# Designing a minibinder for Wound-induced protein 1

The target is Wound-induced protein 1 from Pentapetalae.

Target sequence: MEGEDSEKAKNKTTVTVLYQALTSKDVDVVHFLLAPYLEWWFHGPPTHQHLNRLLTGAPPYDSSFKFIPLSIIAFGSMVLVEGYDDVRSISWVYAWIFTDKIITQVMEYYNTSVTITRLSSLHIRSQLGNCQYVWQSKLSDNKSVPGLVLAL

Starting binder sequence: LPSLLTGVSPKTAKRLKKAAEILFNTIVEWAKDEDEIEAKIFADNKNKYKAFKPYMYEVLKKLREELKDLNYEIILVENPKIYSFRLTLIKQ

Predicted structure:
């Protein structure tokens, strides 16, 4: 369908703008880009709820934390963003889910065991299920609900 | 399995079946020591969503049988607007 590729490009652009605003702490732009009824899911250590503290005006856990993405990938109605901070040993994945051109759900994964199986382009295939992305989120001490995400 | 005449190739249908196997096996492994498990499945287009739906129901049926002695409530939520399934398992 012609609209699917155009929608993915628009969604990727929206999330790119979102991360520019997150990096500059422009909370007004962030709120404008998100649905007021945003469904929010967090998996990770509670001390890594950086987005929640920014959007609620709470003091940051670490004022030097930055939402600098390593990758932004559109997939269906979802945009995946990965980041990693070597200095602080913080890894994160965000999934931003769009409904009717607005972000209505966010899933955050911080410092979790993540297995990503990718079918990039035409050159790489996963033997494990041919999903574009698979990641798992399970903390070693079972302090959080384990989650599996499959991107078909 | 019945023919998947929903606009996906036989190669894609095989890939979707394999994704269903990953879903089932991961949940069964986690059920050994977890009280609550969540899985979210997203298709990148309508055709894959429609083609995966019967595999999703098969996984649900197999999980209920495989985990019947573990007293899980198993909840499936479908959202066709975003081509997603959310599966939640909670021990009673």
């Amino acid at each position: 369908m012609e609209g699917e590729d155009s929608e993915k490009a628009k969604n990727k652009t929206t999330v790119t703008v979102l991360y520019q605003a997150l990096t500059s702490k422009d909370v007004d732009v962030v709120h404008f880009l998100l649905a007021p009824y945003l469904e929010w899911w967090f998996h990770g250590p509670p001390t890594h709820q950086h987005l929640n503290r920014l959007l609620t005006g709470a003091p940051p856990y670490d004022s030097s934390f930055k939402f600098i993405p390593l990758s932004i990938i559109a997939f269906g109605s979802m945009v995946l963003v990965e980041g990693y901070d070597d200095v602080r040993s913080i890894s994160w994945v965000y999934a931003w889910i769009f409904t009717d051109k607005i972000i209505t759900q966010v899933m955050e994964y911080y410092n979790t065991s993540v297995t990503i199986t990718r079918l990039s382009s035409l050159h790489i295939r996963s033997q494990l299920g041919n999903c574009q992305y698979v990641w798992q989120s399970k903390l070693s001490d079972n302090k959080s609900v384990p989650g599996l995400v499959l991107a078909l | 399995l019945p023919s998947l005449l929903t606009g996906v190739s036989p190669k894609t249908a095989k890939r979707l079946k394999k994704a269903a196997e990953i879903l089932f096996n991961t949940i069964v492994e986690w059920a050994k020591d977890e009280d609550e498990i969540e899985a979210k499945i997203f298709a990148d287009n309508k055709n894959k969503y429609k083609a995966f739906k019967p595999y999703m129901y098969e996984v649900l049926k197999k999980l209920r049988e495989e985990l019947k002695d573990l007293n899980y409530e198993i909840i499936l939520v479908e959202n066709p607007k975003i081509y997603s399934f959310r599966l939640t398992l909670i021990k009673q």

All structures and binding outcomes here are computed predictions, not measurements.

## Round 1: L23T+E38D+I82E

Binder Leu23, in helix 2, rests against target Leu150. Glu38, in strand 1, forms backbone hydrogen bonds with target Pro146 and Leu148, and loop residue Ile82 contacts target Ser77, Ile97 and Thr99. The predicted effect of these mutations on binding is strongly unfavorable. No reliable complex emerges, perhaps because two hydrophobic contacts become polar.

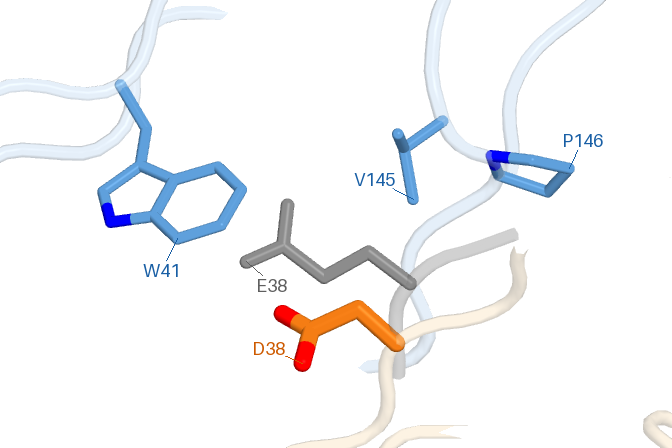
E38D near target Trp41, Val145 and Pro146, with the old side chain gray, the new one orange and target residues blue. These views use one predicted model apiece and draw its polar contacts as dashes; the text follows the consensus of the predictions, so the two can differ.

## Round 2: K18H+F42H+D44M

Binder Lys18 grazes target Gln127 and Leu128. Phe42, in strand 1, lies against target Met78, Ile97, Met107 and Val149, while loop residue Asp44 contacts target Phe75 and the Leu152 backbone. Built from the starting design, this variant is the weaker predicted binder. Its placement is uncertain; polar histidine may suit the greasy patch less well than phenylalanine.

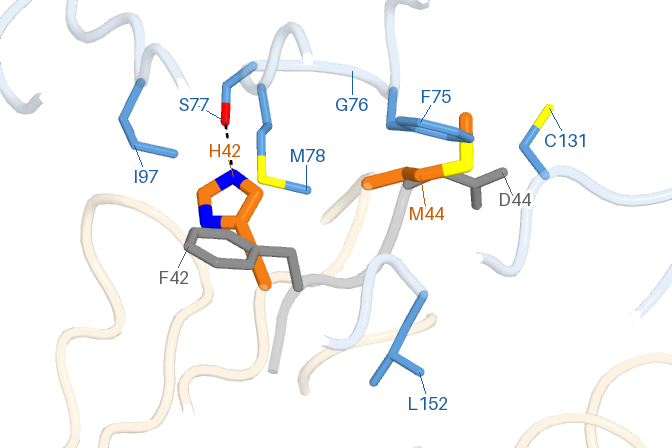
F42H and D44M near target Phe75, Met78, Ile97 and Leu152.

## Round 3: L16Y+I22H+I82Y

In binder helix 2, Leu16 meets target Leu152 and Ile22 meets target Leu128; Ile82 sits by target Ile97. Predicted affinity stands below that of the best design so far. The model finds no convincing arrangement, possibly because rings fit poorly where branched aliphatic side chains sat.

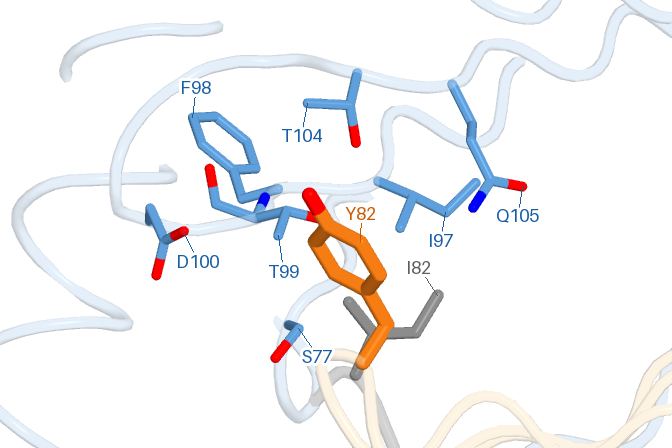
I82Y overlaid on the earlier design's pose, near target Ser77, Ile97 and Thr99.

## Round 4: K11E+T26N+D44Q

Binder Lys11 has no lasting target contact, Thr26 in helix 2 touches target Leu148, and Asp44 adjoins target Phe75. Predicted binding deteriorates. The binding mode is unresolved, though asparagine lacks the methyl group that threonine can offer a leucine.

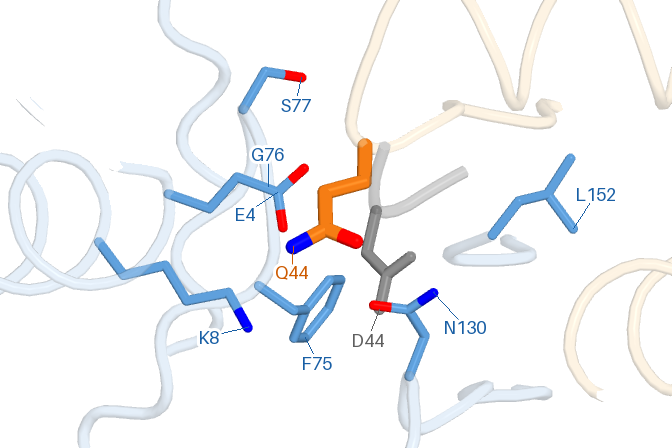
D44Q near target Lys8, Phe75, Gly76 and Leu152.

## Round 5: T26Y+F42L

Binder Thr26 contacts target Leu148, and Phe42 covers the patch around target Met78 and Ile97. The computed verdict on this pair is unfavorable. No dependable pose results. Tyrosine may crowd its site, or leucine may cover the patch less fully.

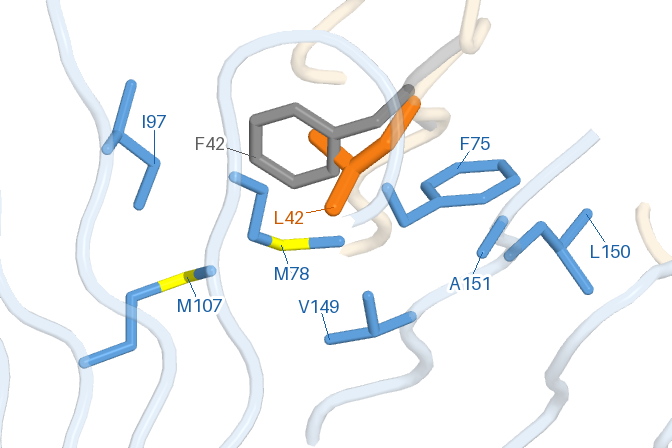
F42L overlaid on the earlier design's pose, near target Met78, Ile97 and Met107.

## Round 6: F42H+D44L+Y83W

Binder Phe42 and Asp44 contact target Met78 and Phe75 respectively, while Tyr83 in strand 3 brushes target Glu4. This variant is predicted to be a much weaker binder than the starting design. It has no well-defined placement. F42H is again a suspect, but its partners could contribute.

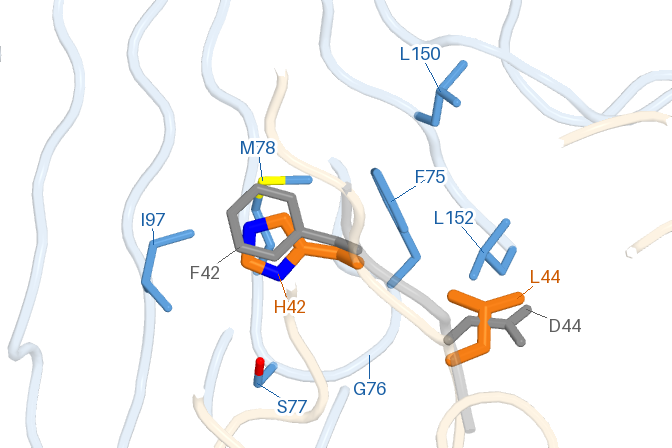
F42H and D44L near target Phe75, Met78, Ile97 and Leu150.

## Round 7: E36I+E38H+K40H

All three positions lie in binder strand 1. Glu36 touches target Val145, Glu38 pairs with the target backbone, and Lys40 contacts target Met107 while hydrogen-bonding through its backbone to target Leu148 and Leu150. Predicted affinity stands far above that of the best design so far, and these mutations are carried forward.

Ile36 keeps the contact with target Val145. His38 adds target Trp41, His43 and Val145, and His40 adds target Trp41, as does binder Arg86. The strand pairing survives, although binder Asp44 loses its backbone bond to target Leu152. Largely uncharged side chains probably suit this aromatic and aliphatic surface better than charged ones, but the credit belongs to the set.

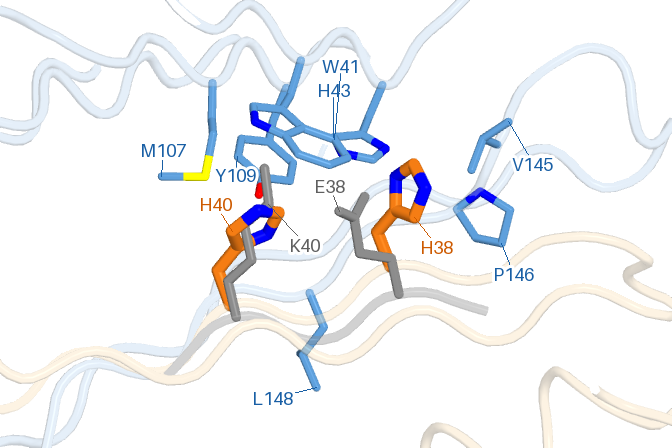
K40H and E38H near target Trp41, His43, Met107 and Val145.

## Round 8: F42V+R86A

Binder Phe42 occupies its hydrophobic patch, and Arg86 in strand 3 forms a salt bridge with target Glu39 and leans on target Trp41. Predicted binding deteriorates sharply, leaving no trustworthy complex. Both replacements are smaller, which likely sacrifices packing along with the salt bridge.

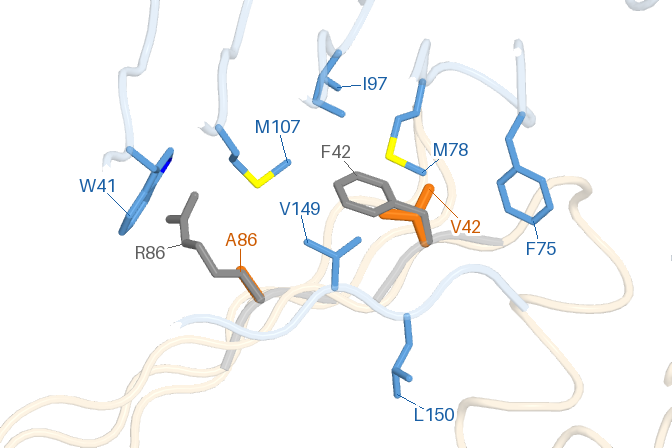
F42V and R86A overlaid on the earlier design's pose, near target Trp41, Met78 and Ile97.

## Round 9: H38R+A39N

In binder strand 1, His38 contacts target Trp41, His43 and Val145, and Ala39 touches target Leu148. The modelled effect is strongly unfavorable, and the binder's position becomes uncertain. Added charge and polarity may be costly against these largely nonpolar neighbors.

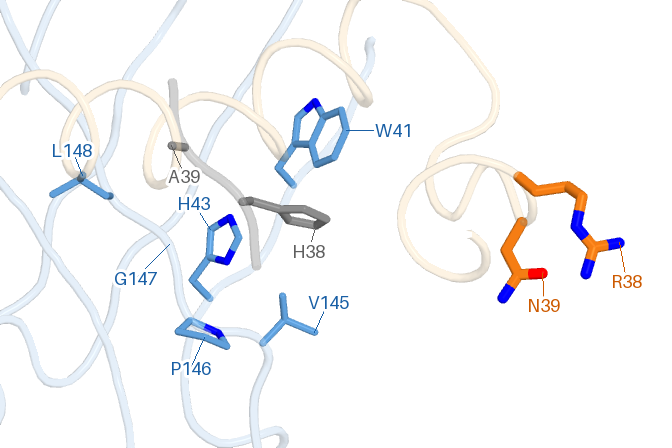
H38R and A39N overlaid on the earlier design's pose, near target Trp41, His43 and Leu148.

## Round 10: K48W+R86M

Binder Lys48, in helix 3, lies against the target's terminal Leu152 and hydrogen-bonds to its backbone; Arg86 pairs with target Glu39. Built from the round 7 design, this variant is by far the weaker predicted binder.

Trp48 only grazes target Leu152, and binder Leu16 loses contact with it. Met86 still touches target Trp41 but cannot form the salt bridge. Binder Asp44 gains bonds to target Lys8, Gly76 and Leu152, apparently too little to replace two positively charged anchors.

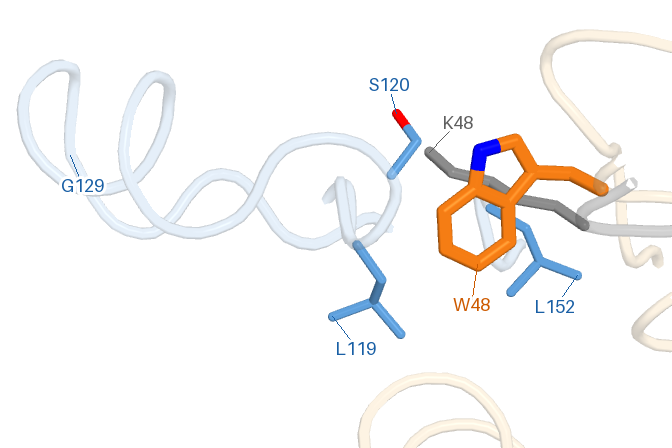
K48W near target Leu119, Gly129 and Leu152.

## Round 11: E34R+R86S

Binder loop residue Glu34 contacts target Pro146 and forms a salt bridge with target Lys138; Arg86 forms another with target Glu39. Predicted affinity falls far below that of the best design so far. No credible pose remains, plausibly because both charge pairs are removed and arginine repels lysine.

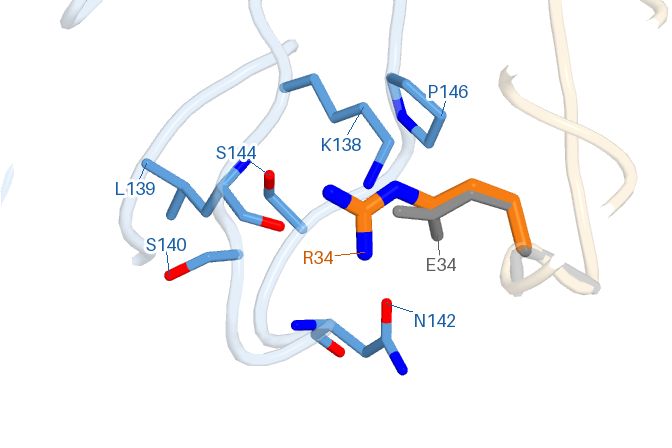
E34R overlaid on the earlier design's pose, near target Lys138 and Pro146.

## Round 12: A19S+I75T

Binder Ala19, in helix 2, lightly touches target Gln132, Leu150 and Leu152, while Ile75 in strand 2 makes no persistent target contact. Predicted binding improves, and both mutations are kept.

Ser19 hydrogen-bonds to target Gln132 and settles against target Leu150, and binder Leu23 gains contact with target Leu148. The small hydroxyl plausibly adds a polar bond without crowding. Thr75 still has no steady partner, but an indirect contribution cannot be excluded.

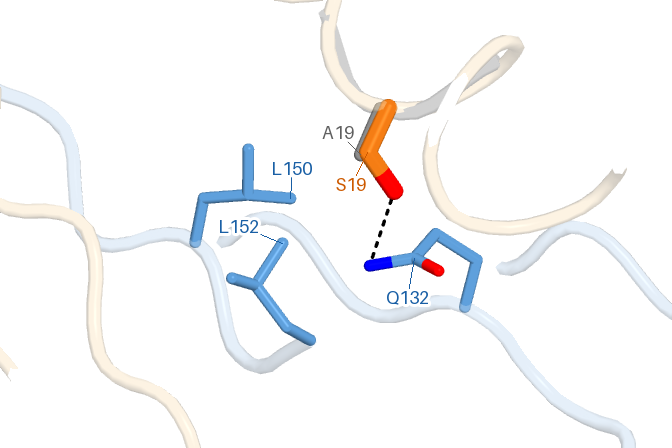
A19S near target Gln132, Leu150 and Leu152.

## Round 13: F42L+I82T

Binder Phe42 now contacts target Met78 and Ile97, and Ile82 touches target Ser77. The prediction for this pair is strongly unfavorable. The complex is poorly defined, perhaps because both mutations trim hydrophobic surface from the same region.

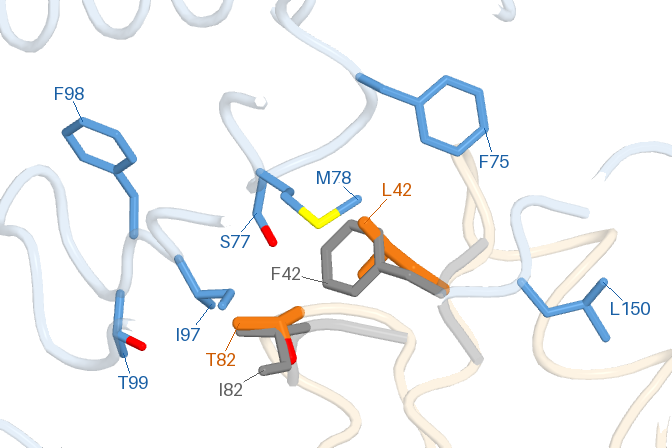
F42L and I82T near target Ser77, Met78, Ile97 and Thr99.

## Round 14: A39W+K48L

Binder Ala39 touches target Leu148, and Lys48 bonds to the backbone of target Leu152. Built from the round 12 design, this variant is a much weaker predicted binder.

Trp39 reaches target Leu148 and Leu150, but binder Leu23 and Thr26 lose target Leu148, and binder Trp30 loses target Lys138. The bulky ring may push helix 2 aside. Leu48 gives up the hydrogen bond, while binder Asp44 gains bonds to target Lys8 and Gly76.

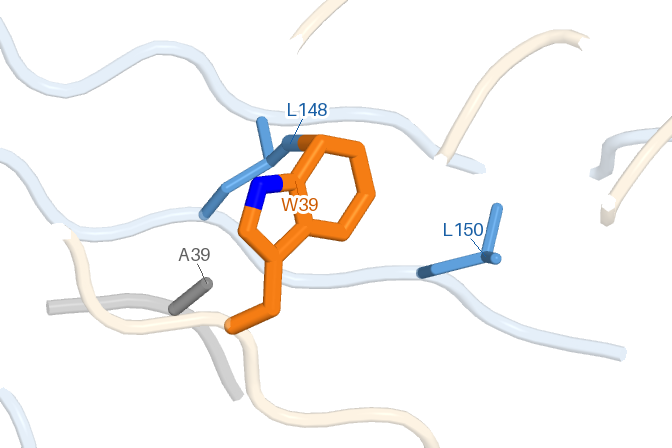
A39W near target Leu148 and Leu150.

## Round 15: A39F+K48L+K81R

Binder Ala39 and Lys48 contact target Leu148 and Leu152 respectively. Loop residue Lys81 touches target Thr99 and forms a salt bridge with target Asp100. Predicted affinity stands far below that of the best design so far.

Arg81 keeps the salt bridge but loses target Thr99. Phe39 touches target Leu148, and the same helix 2 losses and binder Asp44 gains recur. Because both rounds include K48L, crowding at position 39 cannot be separated from the missing lysine.

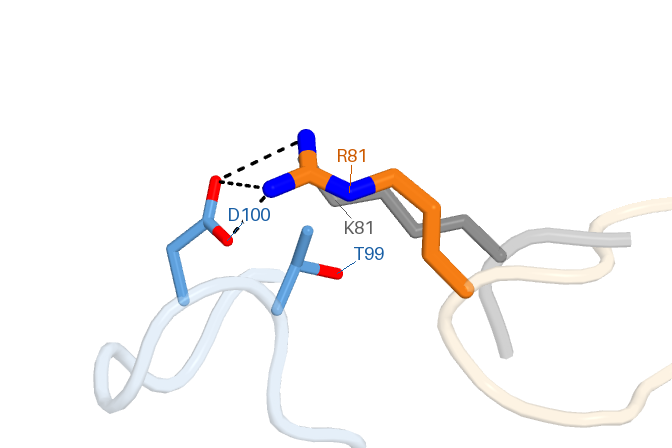
K81R near target Thr99 and Asp100.

## Round 16: I41E+F42Y

In binder strand 1, Ile41 rests against target Leu150 and Leu152, and Phe42 against target Met78 and Ile97. Predicted binding deteriorates greatly, with no reliable docking. Burying a carboxylate between leucines is probably costly, and tyrosine's hydroxyl may also fit poorly.

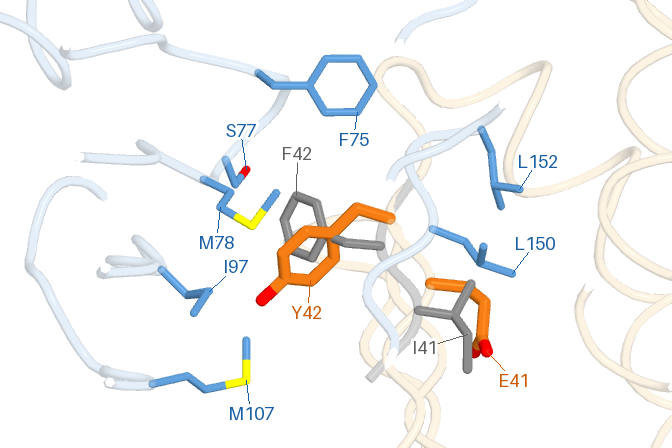
F42Y and I41E near target Met78, Ile97, Leu150 and Leu152.

## Round 17: R15T+H40L+F42I

Binder Arg15, in helix 2, contacts target Leu119 and Gln132 and hydrogen-bonds to the target Gly129 backbone. His40 touches target Met107, and Phe42 meets target Met78 and Ile97. The computed effect is strongly unfavorable.

Thr15 merely brushes target Gln132. Leu40 adds target Ile97, while Ile42 trades it for target Phe75. Strand pairing persists and binder His38 gains target Met107, but binder Leu23, Glu34 and His38 each lose a contact. The missing arginine bond and rearranged packing may both matter.

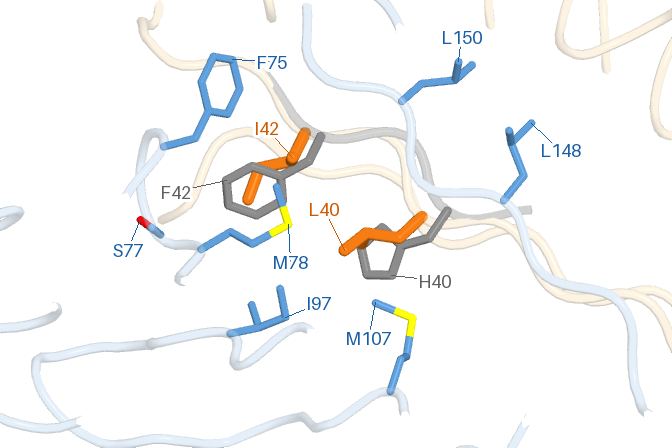
F42I and H40L near target Phe75, Met78, Ile97 and Met107.

## What the target wants from a binder

The best design overall comes from round 12. It carries A19S+E36I+E38H+K40H+I75T and has a confidently modelled interface, with predicted binding far better than at the start.

Final binder sequence: LPSLLTGVSPKTAKRLKKSAEILFNTIVEWAKDEDIIHAHIFADNKNKYKAFKPYMYEVLKKLREELKDLNYEITLVENPKIYSFRLTLIKQ

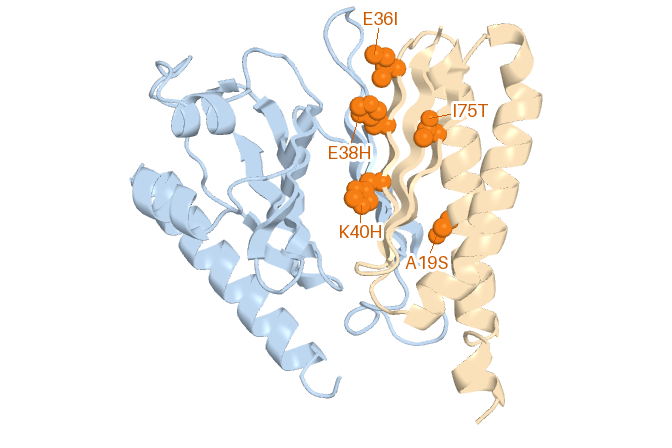
The final complex, with the target pale blue, the binder pale orange and side chains that differ from the start as orange spheres.

The predictions favor a binder strand whose positions 38, 40 and 42 pair with the backbone of target Pro146, Leu148, Leu150 and Leu152. Along it, they favor Ile36, His38 and His40 together over charged residues, a small Ala39, and hydrophobic Ile41 and Phe42. Binder Leu16, Leu23, Thr26, Trp30 and Phe52 pack against the same target segment, while Ser19 offers a hydroxyl to target Gln132.

Around this core, the predictions favor complementary polar groups: binder Asp33 and Glu34 for target Lys138, Lys81 for target Asp100, Arg86 for target Glu39, and Arg15 and Lys48 for the target backbone at Gly129 and Leu152.

They disfavor variants that replace binder Phe42, Lys48 or Arg86, enlarge Ala39, or put charge against the target's leucines. Every mutation comes in combination, so these preferences are inferences from recurring patterns and modelled contacts.